# A nanobody against a bacterial zinc finger protein

How does one binder satisfy a helix that mixes greasy side chains with charged ones, and also a neighbouring strand that offers bare backbone? That is the problem posed by this site on a small bacterial CPxCG-related zinc finger protein.

The target sequence: MNGRELGGHVELLRLESRGVLDDLPCPACGADTVQVRYTNPFEGEYRVWFLCSRCDFRTRAQASGKPPHYTPERVDEELQEQDRR

The starting nanobody: QVQLQESGGGLVQAGGSLRLSCAASGTTAGIQLEGWYRQAPGKEREFVATITSGGIIDYADSVKGRFTISRDNAKNTVYLQMNSLKPEDTAVYYCAVVRIIYTAYRYWGQGTQVTVSS

In silico complex, binder last:
């Protein structure tokens, strides 16, 4: 992961950590169009997804426990099925 | 694998101070985000403070001006200095870090109890 990609990823994680889950800045296209979605593919394993609605950008972070701002409304069922494979 | 050990919790009177420590061990290269969260009985876990590897610091509005997050890179330890404590600060405080190499992984500590009596 190069320095620009790392900086963009860290910024998304910083914002998610403080509870900003919508309208995050996309490191690829620059628009404030990133939203947070969750998956829980296996017991005790959670993923935080950052998905741009304007371009193809997406990235994720894994966690060994429930993310601090996890809600059922933000679970993406399609990604959940893909994660389980 | 990163292991986190919180310490410094305890019972303190309102107006008092405590300093929490979170020591990271194991594979600590690539830690980019470190922080503190808390969970009071019957409530959801809430954000308290974070610090990035680049030095960007965020605080929850409820703790600004009273709490200070800092890091000692030589000890792989992040601190939360808590001043002017209030009964509503009573919670289990959890340390968390995010390590990024190819993908990001968030690791959680086991928590340390802080109890603020009036």
């Amino acid at each position: 992961m190069n320095g620009r990609e790392l900086g963009g990823h860290v910024e998304l994680l910083r914002l998610e950590s403080r509870g900003v889950l919508d309208d995050l800045p996309c490191p690829a296209c620059g628009a404030d169009t990133v939203q947070v979605r969750y998956t829980n593919p296996f017991e005790g394993e959670y993923r935080v997804w950052f998905l741009c609605s304007r371009c193809d950008f997406r990235t994720r972070a894994q966690a060994s426990g429930k993310p601090p701002h996890y809600t059922p409304e933000r679970v993406d069922e399609e990604l959940q099925e893909q994660d389980r494979r | 694998q990163v292991q986190l050990q919180e310490s410094g919790g305890g019972l303190v009177q309102a107006g008092g101070s405590l300093r929490l420590s979170c020591a990271a061990s194991g594979t600590t290269a690539g830690i980019q985000l470190e922080g503190w969260y808390r969970q009071a009985p019957g409530k959801e876990r809430e954000f308290v403070a974070t610090i990035t590897s680049g030095g960007i610091i965020d605080y929850a509005d409820s703790v600004k001006g009273r709490f200070t997050i800092s890091r000692d890179n030589a000890k792989n330890t992040v601190y939360l200095q808590m001043n002017s404590l209030k009964p509503e600060d009573t919670a289990v405080y959890y340390c968390a870090v995010v390590r990024i190499i190819y993908t990001a992984y968030r690791y959680w500590g086991q928590g340390t109890q802080v109890t603020v009596s009036s």

Residues are numbered sequentially along each chain, not by an antibody scheme. The structures here are computed, so every effect on binding is a prediction rather than a measurement. Each candidate is built on and compared with the template, the best design so far.

## CDR3, CDR2 and the target's charges

In CDR3, R106 forms a salt bridge with the target's E16, hydrogen bonds to S17, pairs backbones with Q62 and rests on A63. Is R106L an upgrade? No, a predicted downgrade. Leucine keeps the Q62 and A63 contacts but gives up the salt bridge and the S17 bond, which probably go uncompensated in this template.

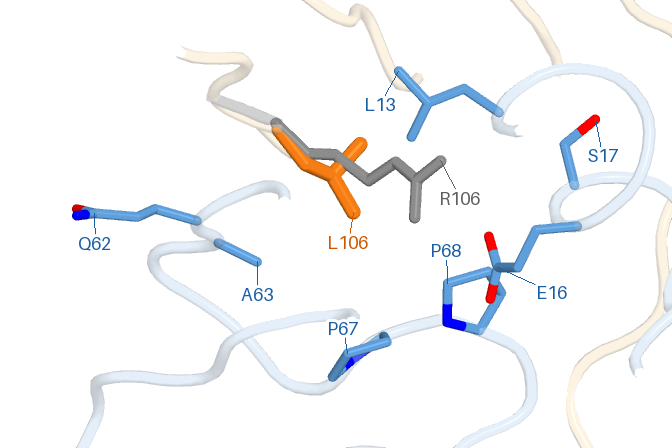
R106L near the target's E16, S17, Q62 and A63, with the old side chain gray, the new one orange and target residues blue. Dashes in these pictures mark polar contacts in a single prediction; the text goes by what most predictions agree on, which may be fewer bonds.

D58, in CDR2, makes salt bridges with the target's R14 and R18. Is there any binding benefit from D58M? None; it is predicted to be a severe liability. No reliable complex emerges, plausibly because methionine leaves both arginines without their countercharge.

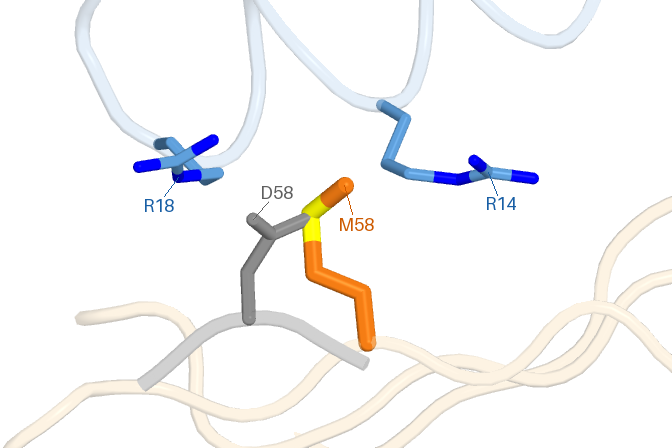
D58M beside the target's R14 and R18.

A104, in CDR3, touches the target's A61 and pairs backbones with Q62. What does A104I do to affinity? It raises the predicted affinity, and this candidate becomes the template. Isoleucine keeps both contacts and reaches L13 on the target helix, while the binder's V98 also meets L13 and its W108 meets the target's G65. The larger side chain likely fills a hydrophobic gap between helix and strand.

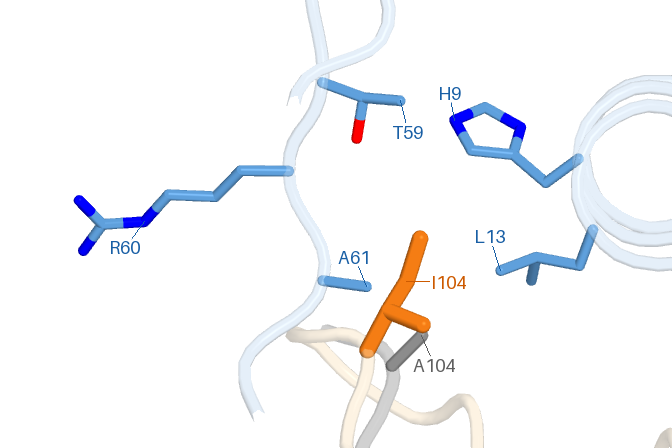
A104I among the target's H9, L13, T59 and A61.

## CDR1 and CDR3 against the helix

L33, in CDR1, lies against the target's L13 and R14, while R106 still holds the target's E16 and S17. After L33S+R106L, does the binder hold on more or less avidly? Far less avidly, the prediction suggests, with no trustworthy binding arrangement. Serine removes a hydrophobic contact and leucine removes a charge, and this candidate alone cannot divide the blame.

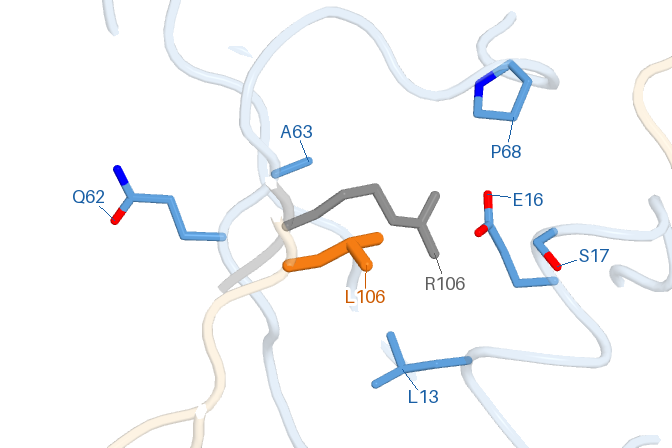
The R106L mutation of this pair, near the target's L13, E16, S17 and Q62.

Q32, in CDR1, leans on the target's L6 and V10, and I104 spans the target's L13 and A61. Is Q32R+I104A an upgrade? No, a computed downgrade. Arginine keeps glutamine's contacts, but binder positions 98, 100 and 104 all lose touch with L13. Undoing the earlier gain could account for this, leaving arginine's own effect unclear.

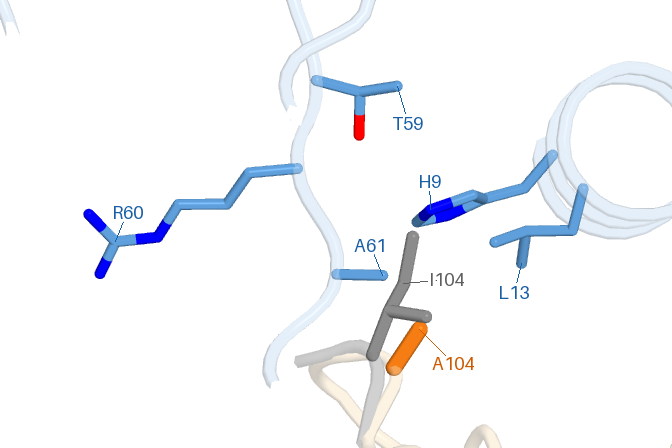
The I104A mutation of this pair, near the target's H9, L13 and A61.

Does Q32I, a hydrophobic replacement for that glutamine on the target's L6 and V10, bring any benefit? None, and the predicted cost is large. Isoleucine touches only V10, and the binder's I100 loses the target's L13. Reach and shape seem to matter more here than greasiness.

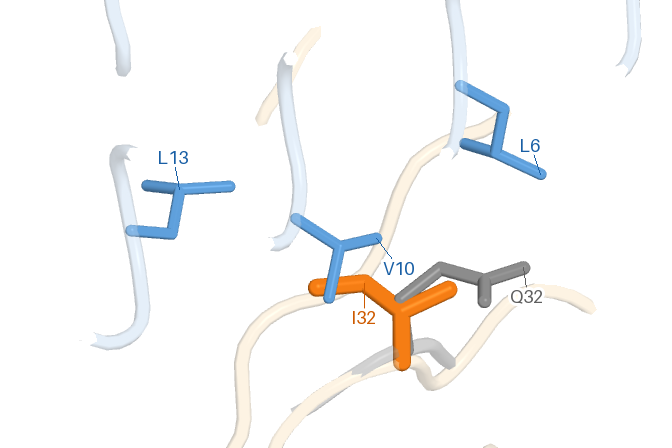
Q32I beside the target's L6, V10 and L13.

What does I104V, one carbon off the side chain between the target's L13 and A61, do to affinity? It sharply lowers the predicted affinity. Valine keeps the same partners, though the binder's V98 loses L13. Looser packing may contribute, but the contacts do not explain so large a fall.

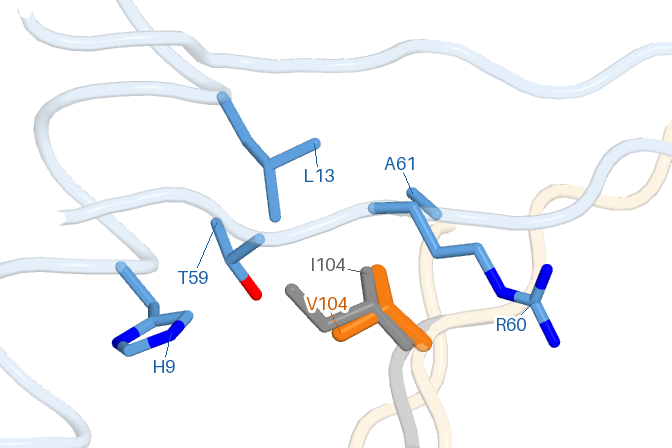
I104V among the target's H9, L13 and A61.

Q32S puts a small polar residue where glutamine meets the target's L6 and V10. Does the binder now bind more or less avidly? Much less avidly, as modelled. Serine only grazes those residues, and the binder's W108 loses the target's G65. Like isoleucine, serine is probably too short to cover this patch.

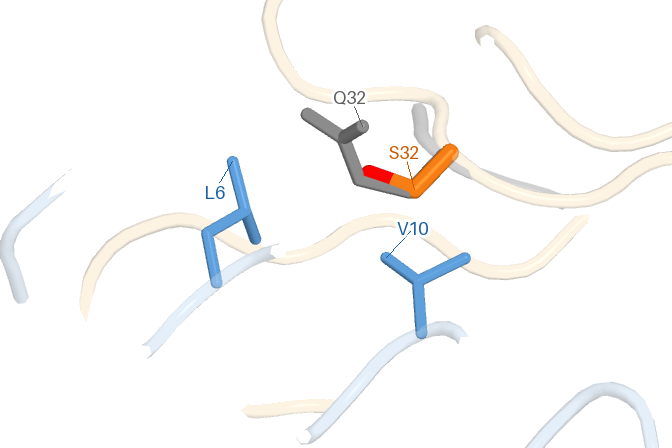
Q32S beside the target's L6 and V10.

## The strand edge and the helix face

Y105, in CDR3, rests against the target's Q62. Is Y105F an upgrade? No, more of a predicted sidegrade, so the template keeps tyrosine. Phenylalanine touches the target's A63 and S64 as well as Q62, to no clear advantage. The hydroxyl appears dispensable.

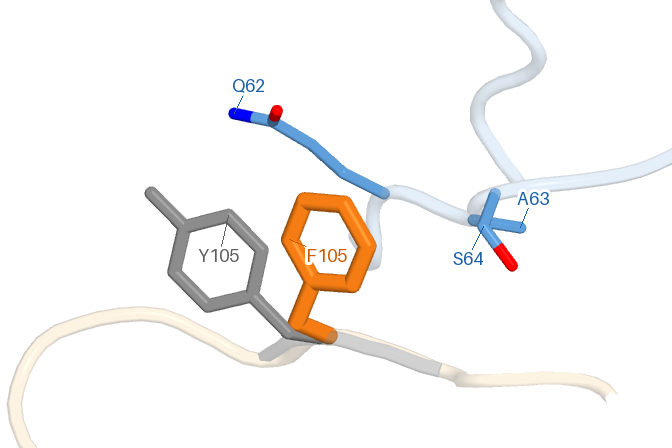
Y105F alongside the target's Q62, A63 and S64.

D58Q swaps the acid facing the target's R14 and R18 for an amide. Is there any benefit? None; it is a major liability in the prediction, and no convincing complex forms. Glutamine can hydrogen bond but, like methionine, is longer than aspartate and neutral. Together they suggest that polarity cannot stand in for a well-placed negative charge.

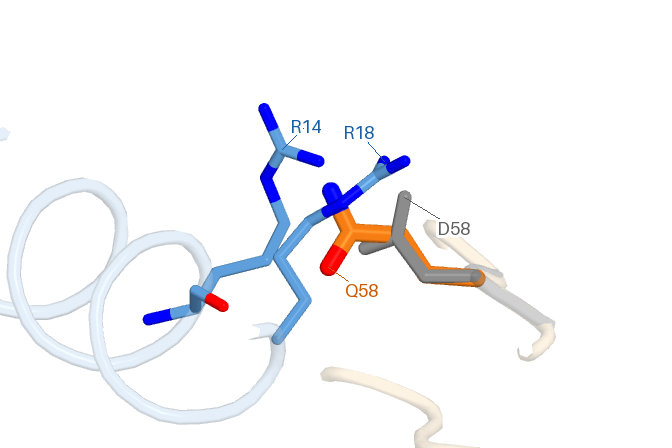
D58Q, overlaid on the template's pose, beside the target's R14 and R18.

What does L33F, an aromatic ring in place of the leucine on the target's L13 and R14, do to affinity? It lowers the computed affinity greatly. The ring adds a contact with the target's S17, but three neighbours lose contacts: the binder's Q32 with V10, T52 with R14 and V98 with L13. The extra bulk may wedge the surfaces apart.

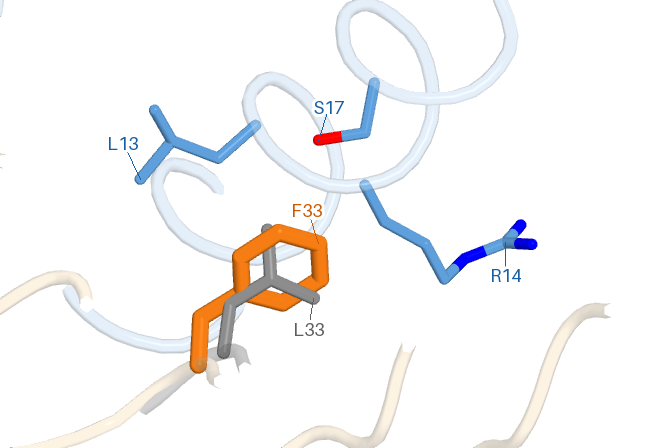
L33F against the target's L13, R14 and S17.

Now take R106L, replacing the arginine bonded to the target's E16 and S17, on the template that carries I104. Is binding more or less avid? More avid, the prediction says, and this becomes the template. Leucine touches the target's A61 and A63, and its backbone hydrogen bonds to S64 as well as Q62. The binder's R45 reaches the target's P68, and its Y37 switches to the backbone of S17, as it did the first time.

Why the reversal? The two backgrounds differ only at position 104, so isoleucine there presumably helps CDR3 settle along the strand, repaying the lost salt bridge. This result also points to serine as the trouble in L33S+R106L.

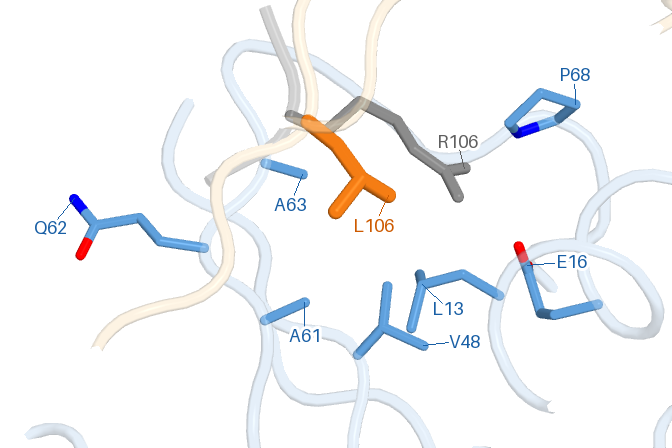
R106L among the target's L13, E16, V48, A61 and A63.

## Along the CDR3 loop

I104 touches the target's L13 and A61 and pairs backbones with Q62. Is its isomer, I104L, an upgrade? No, a steep predicted downgrade, with no dependable placement on the target. The atoms are the same but the branch point moves, so the gap appears to select for shape as well as size.

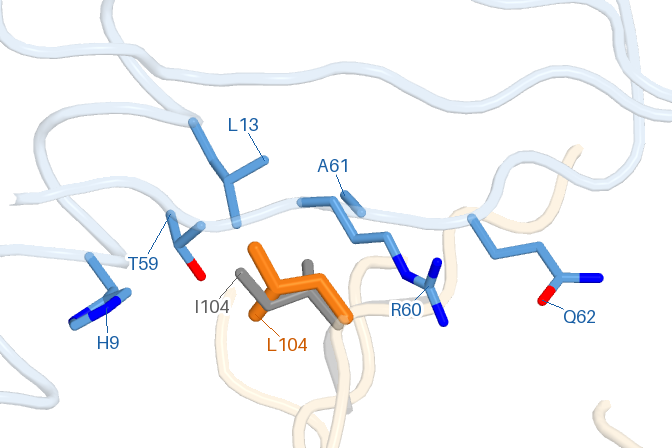
I104L near the target's H9, L13, A61 and Q62.

Y102 has no steady contact with the target, whereas I104 bridges its L13 and A61. Does Y102D+I104A offer any benefit? None; the pair is a heavy predicted liability. Aspartate merely brushes the target's M1. Binder positions 98 and 104 lose L13, L106 loses A61 and W108 loses A63. Alanine is the likelier cause, although the mutations are not separated here.

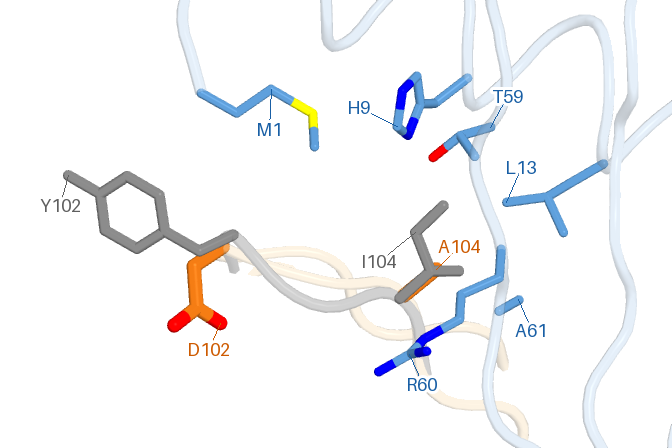
Y102D+I104A near the target's M1, H9, L13 and A61.

Neither I101 nor Y102 touches the target steadily. What does I101G+Y102D do to affinity? It raises the predicted affinity, and both mutations enter the template. Neither new residue makes a steady contact, and the binder's L106 even loses the target's A61, so contacts do not explain the gain. Glycine and aspartate may ease the turn of the loop, but neither can be credited alone.

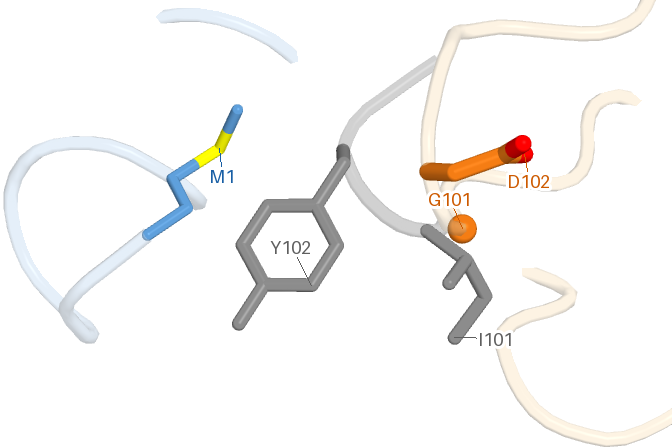
I101G+Y102D with the target's M1.

L106 lies on the target's A63 and hydrogen bonds through its backbone to Q62 and S64. After L106H, is binding more or less avid? Far less avid, according to the model. Histidine keeps the A63 contact and the backbone pairing, but another hydrogen bond to S64 disappears. Its rigid, polar ring may fit less well than leucine, though the contact change is small for such a drop.

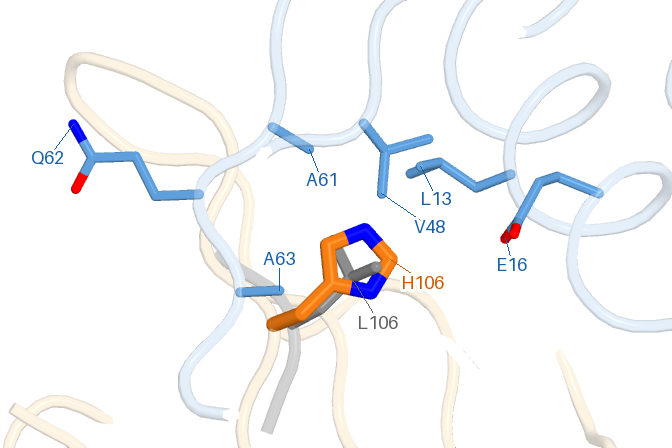
L106H among the target's L13, V48, Q62 and A63.

## The helix surface and the strand backbone

L33V shortens the side chain on the target's L13 and R14 while keeping it hydrophobic. Is it an upgrade? No, a large predicted downgrade, and the complex cannot be placed with confidence. With phenylalanine and the serine pair also faring badly, this spot seems to need leucine's intermediate size.

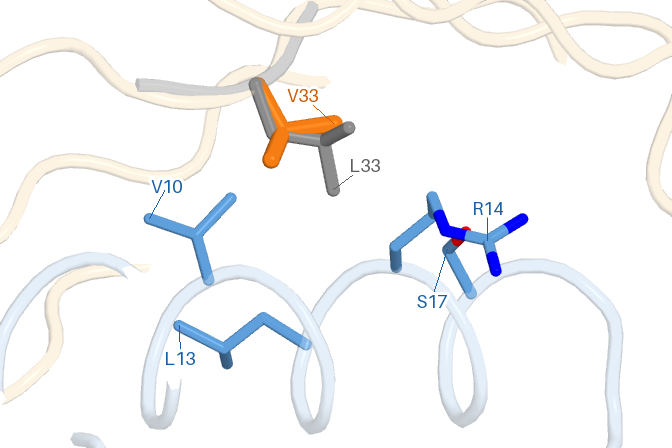
L33V, overlaid on the template's pose, near the target's V10, L13, R14 and S17.

T52, in CDR2, touches the target's V10 and R14. Any benefit from T52A? No predicted benefit and no harm, so threonine stays. Alanine loses R14 and just skims V10, which suggests that these contacts contribute little.

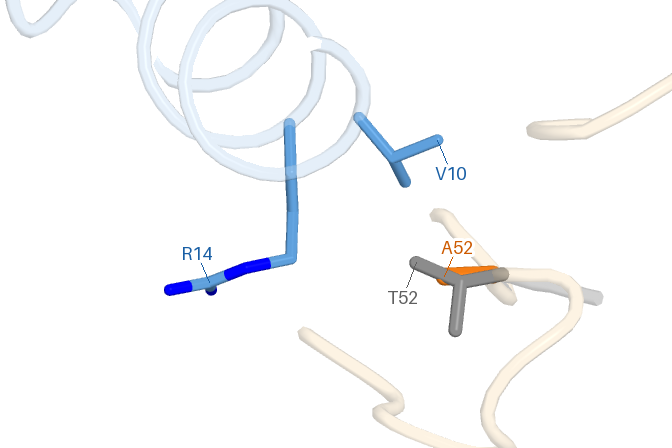
T52A beside the target's V10 and R14.

What does L106P do to affinity, at the residue that rests on the target's A63 and pairs backbones with Q62 and S64? It lowers the expected affinity drastically, leaving no credible bound structure. Proline has no amide hydrogen and constrains the chain, so it probably breaks the pairing that arginine, leucine and histidine all allow.

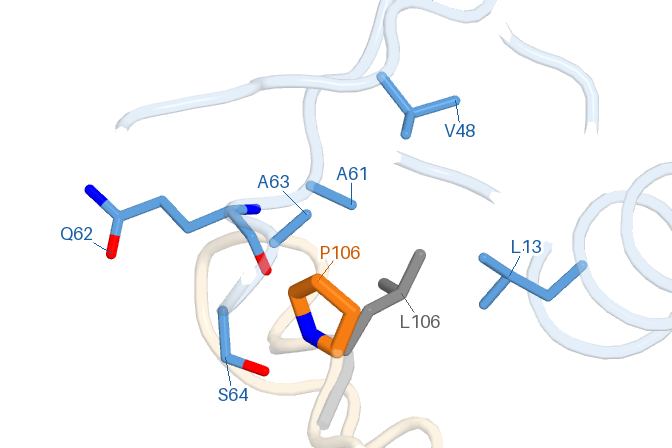
L106P, overlaid on the template's pose, near the target's A61, Q62, A63 and S64.

## What this target wants

The best design carries I101G+Y102D+A104I+R106L. It is predicted to bind far better than the start, through a confidently modelled interface.

Its sequence: QVQLQESGGGLVQAGGSLRLSCAASGTTAGIQLEGWYRQAPGKEREFVATITSGGIIDYADSVKGRFTISRDNAKNTVYLQMNSLKPEDTAVYYCAVVRIGDTIYLYWGQGTQVTVSS

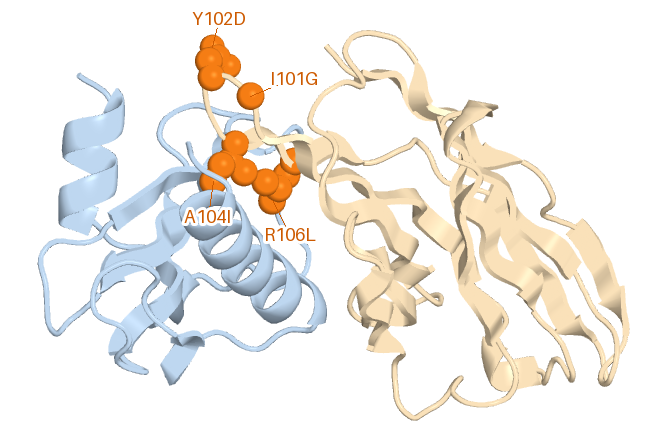
The final complex, with the target pale blue, the binder pale orange and the side chains that differ from the start as orange spheres.

On the target helix, the predictions favor closely fitted hydrophobic cover for L13, with leucine at binder position 33 and isoleucine at 104, supported by V98 and I100. They favor aspartate at 58 against the target's R14 and R18, and glutamine at 32, long enough to lie across the target's L6 and V10.

Along the strand, they favor CDR3 backbone pairing with the target's Q62 and S64, with leucine at binder position 106 provided isoleucine occupies 104. Glycine and aspartate are favored together at 101 and 102, while 52 tolerates alanine and 105 tolerates phenylalanine.

The changes to avoid, on these predictions, are neutralizing 58, shortening 32, resizing or reshaping 33 and 104, and placing histidine or proline at 106.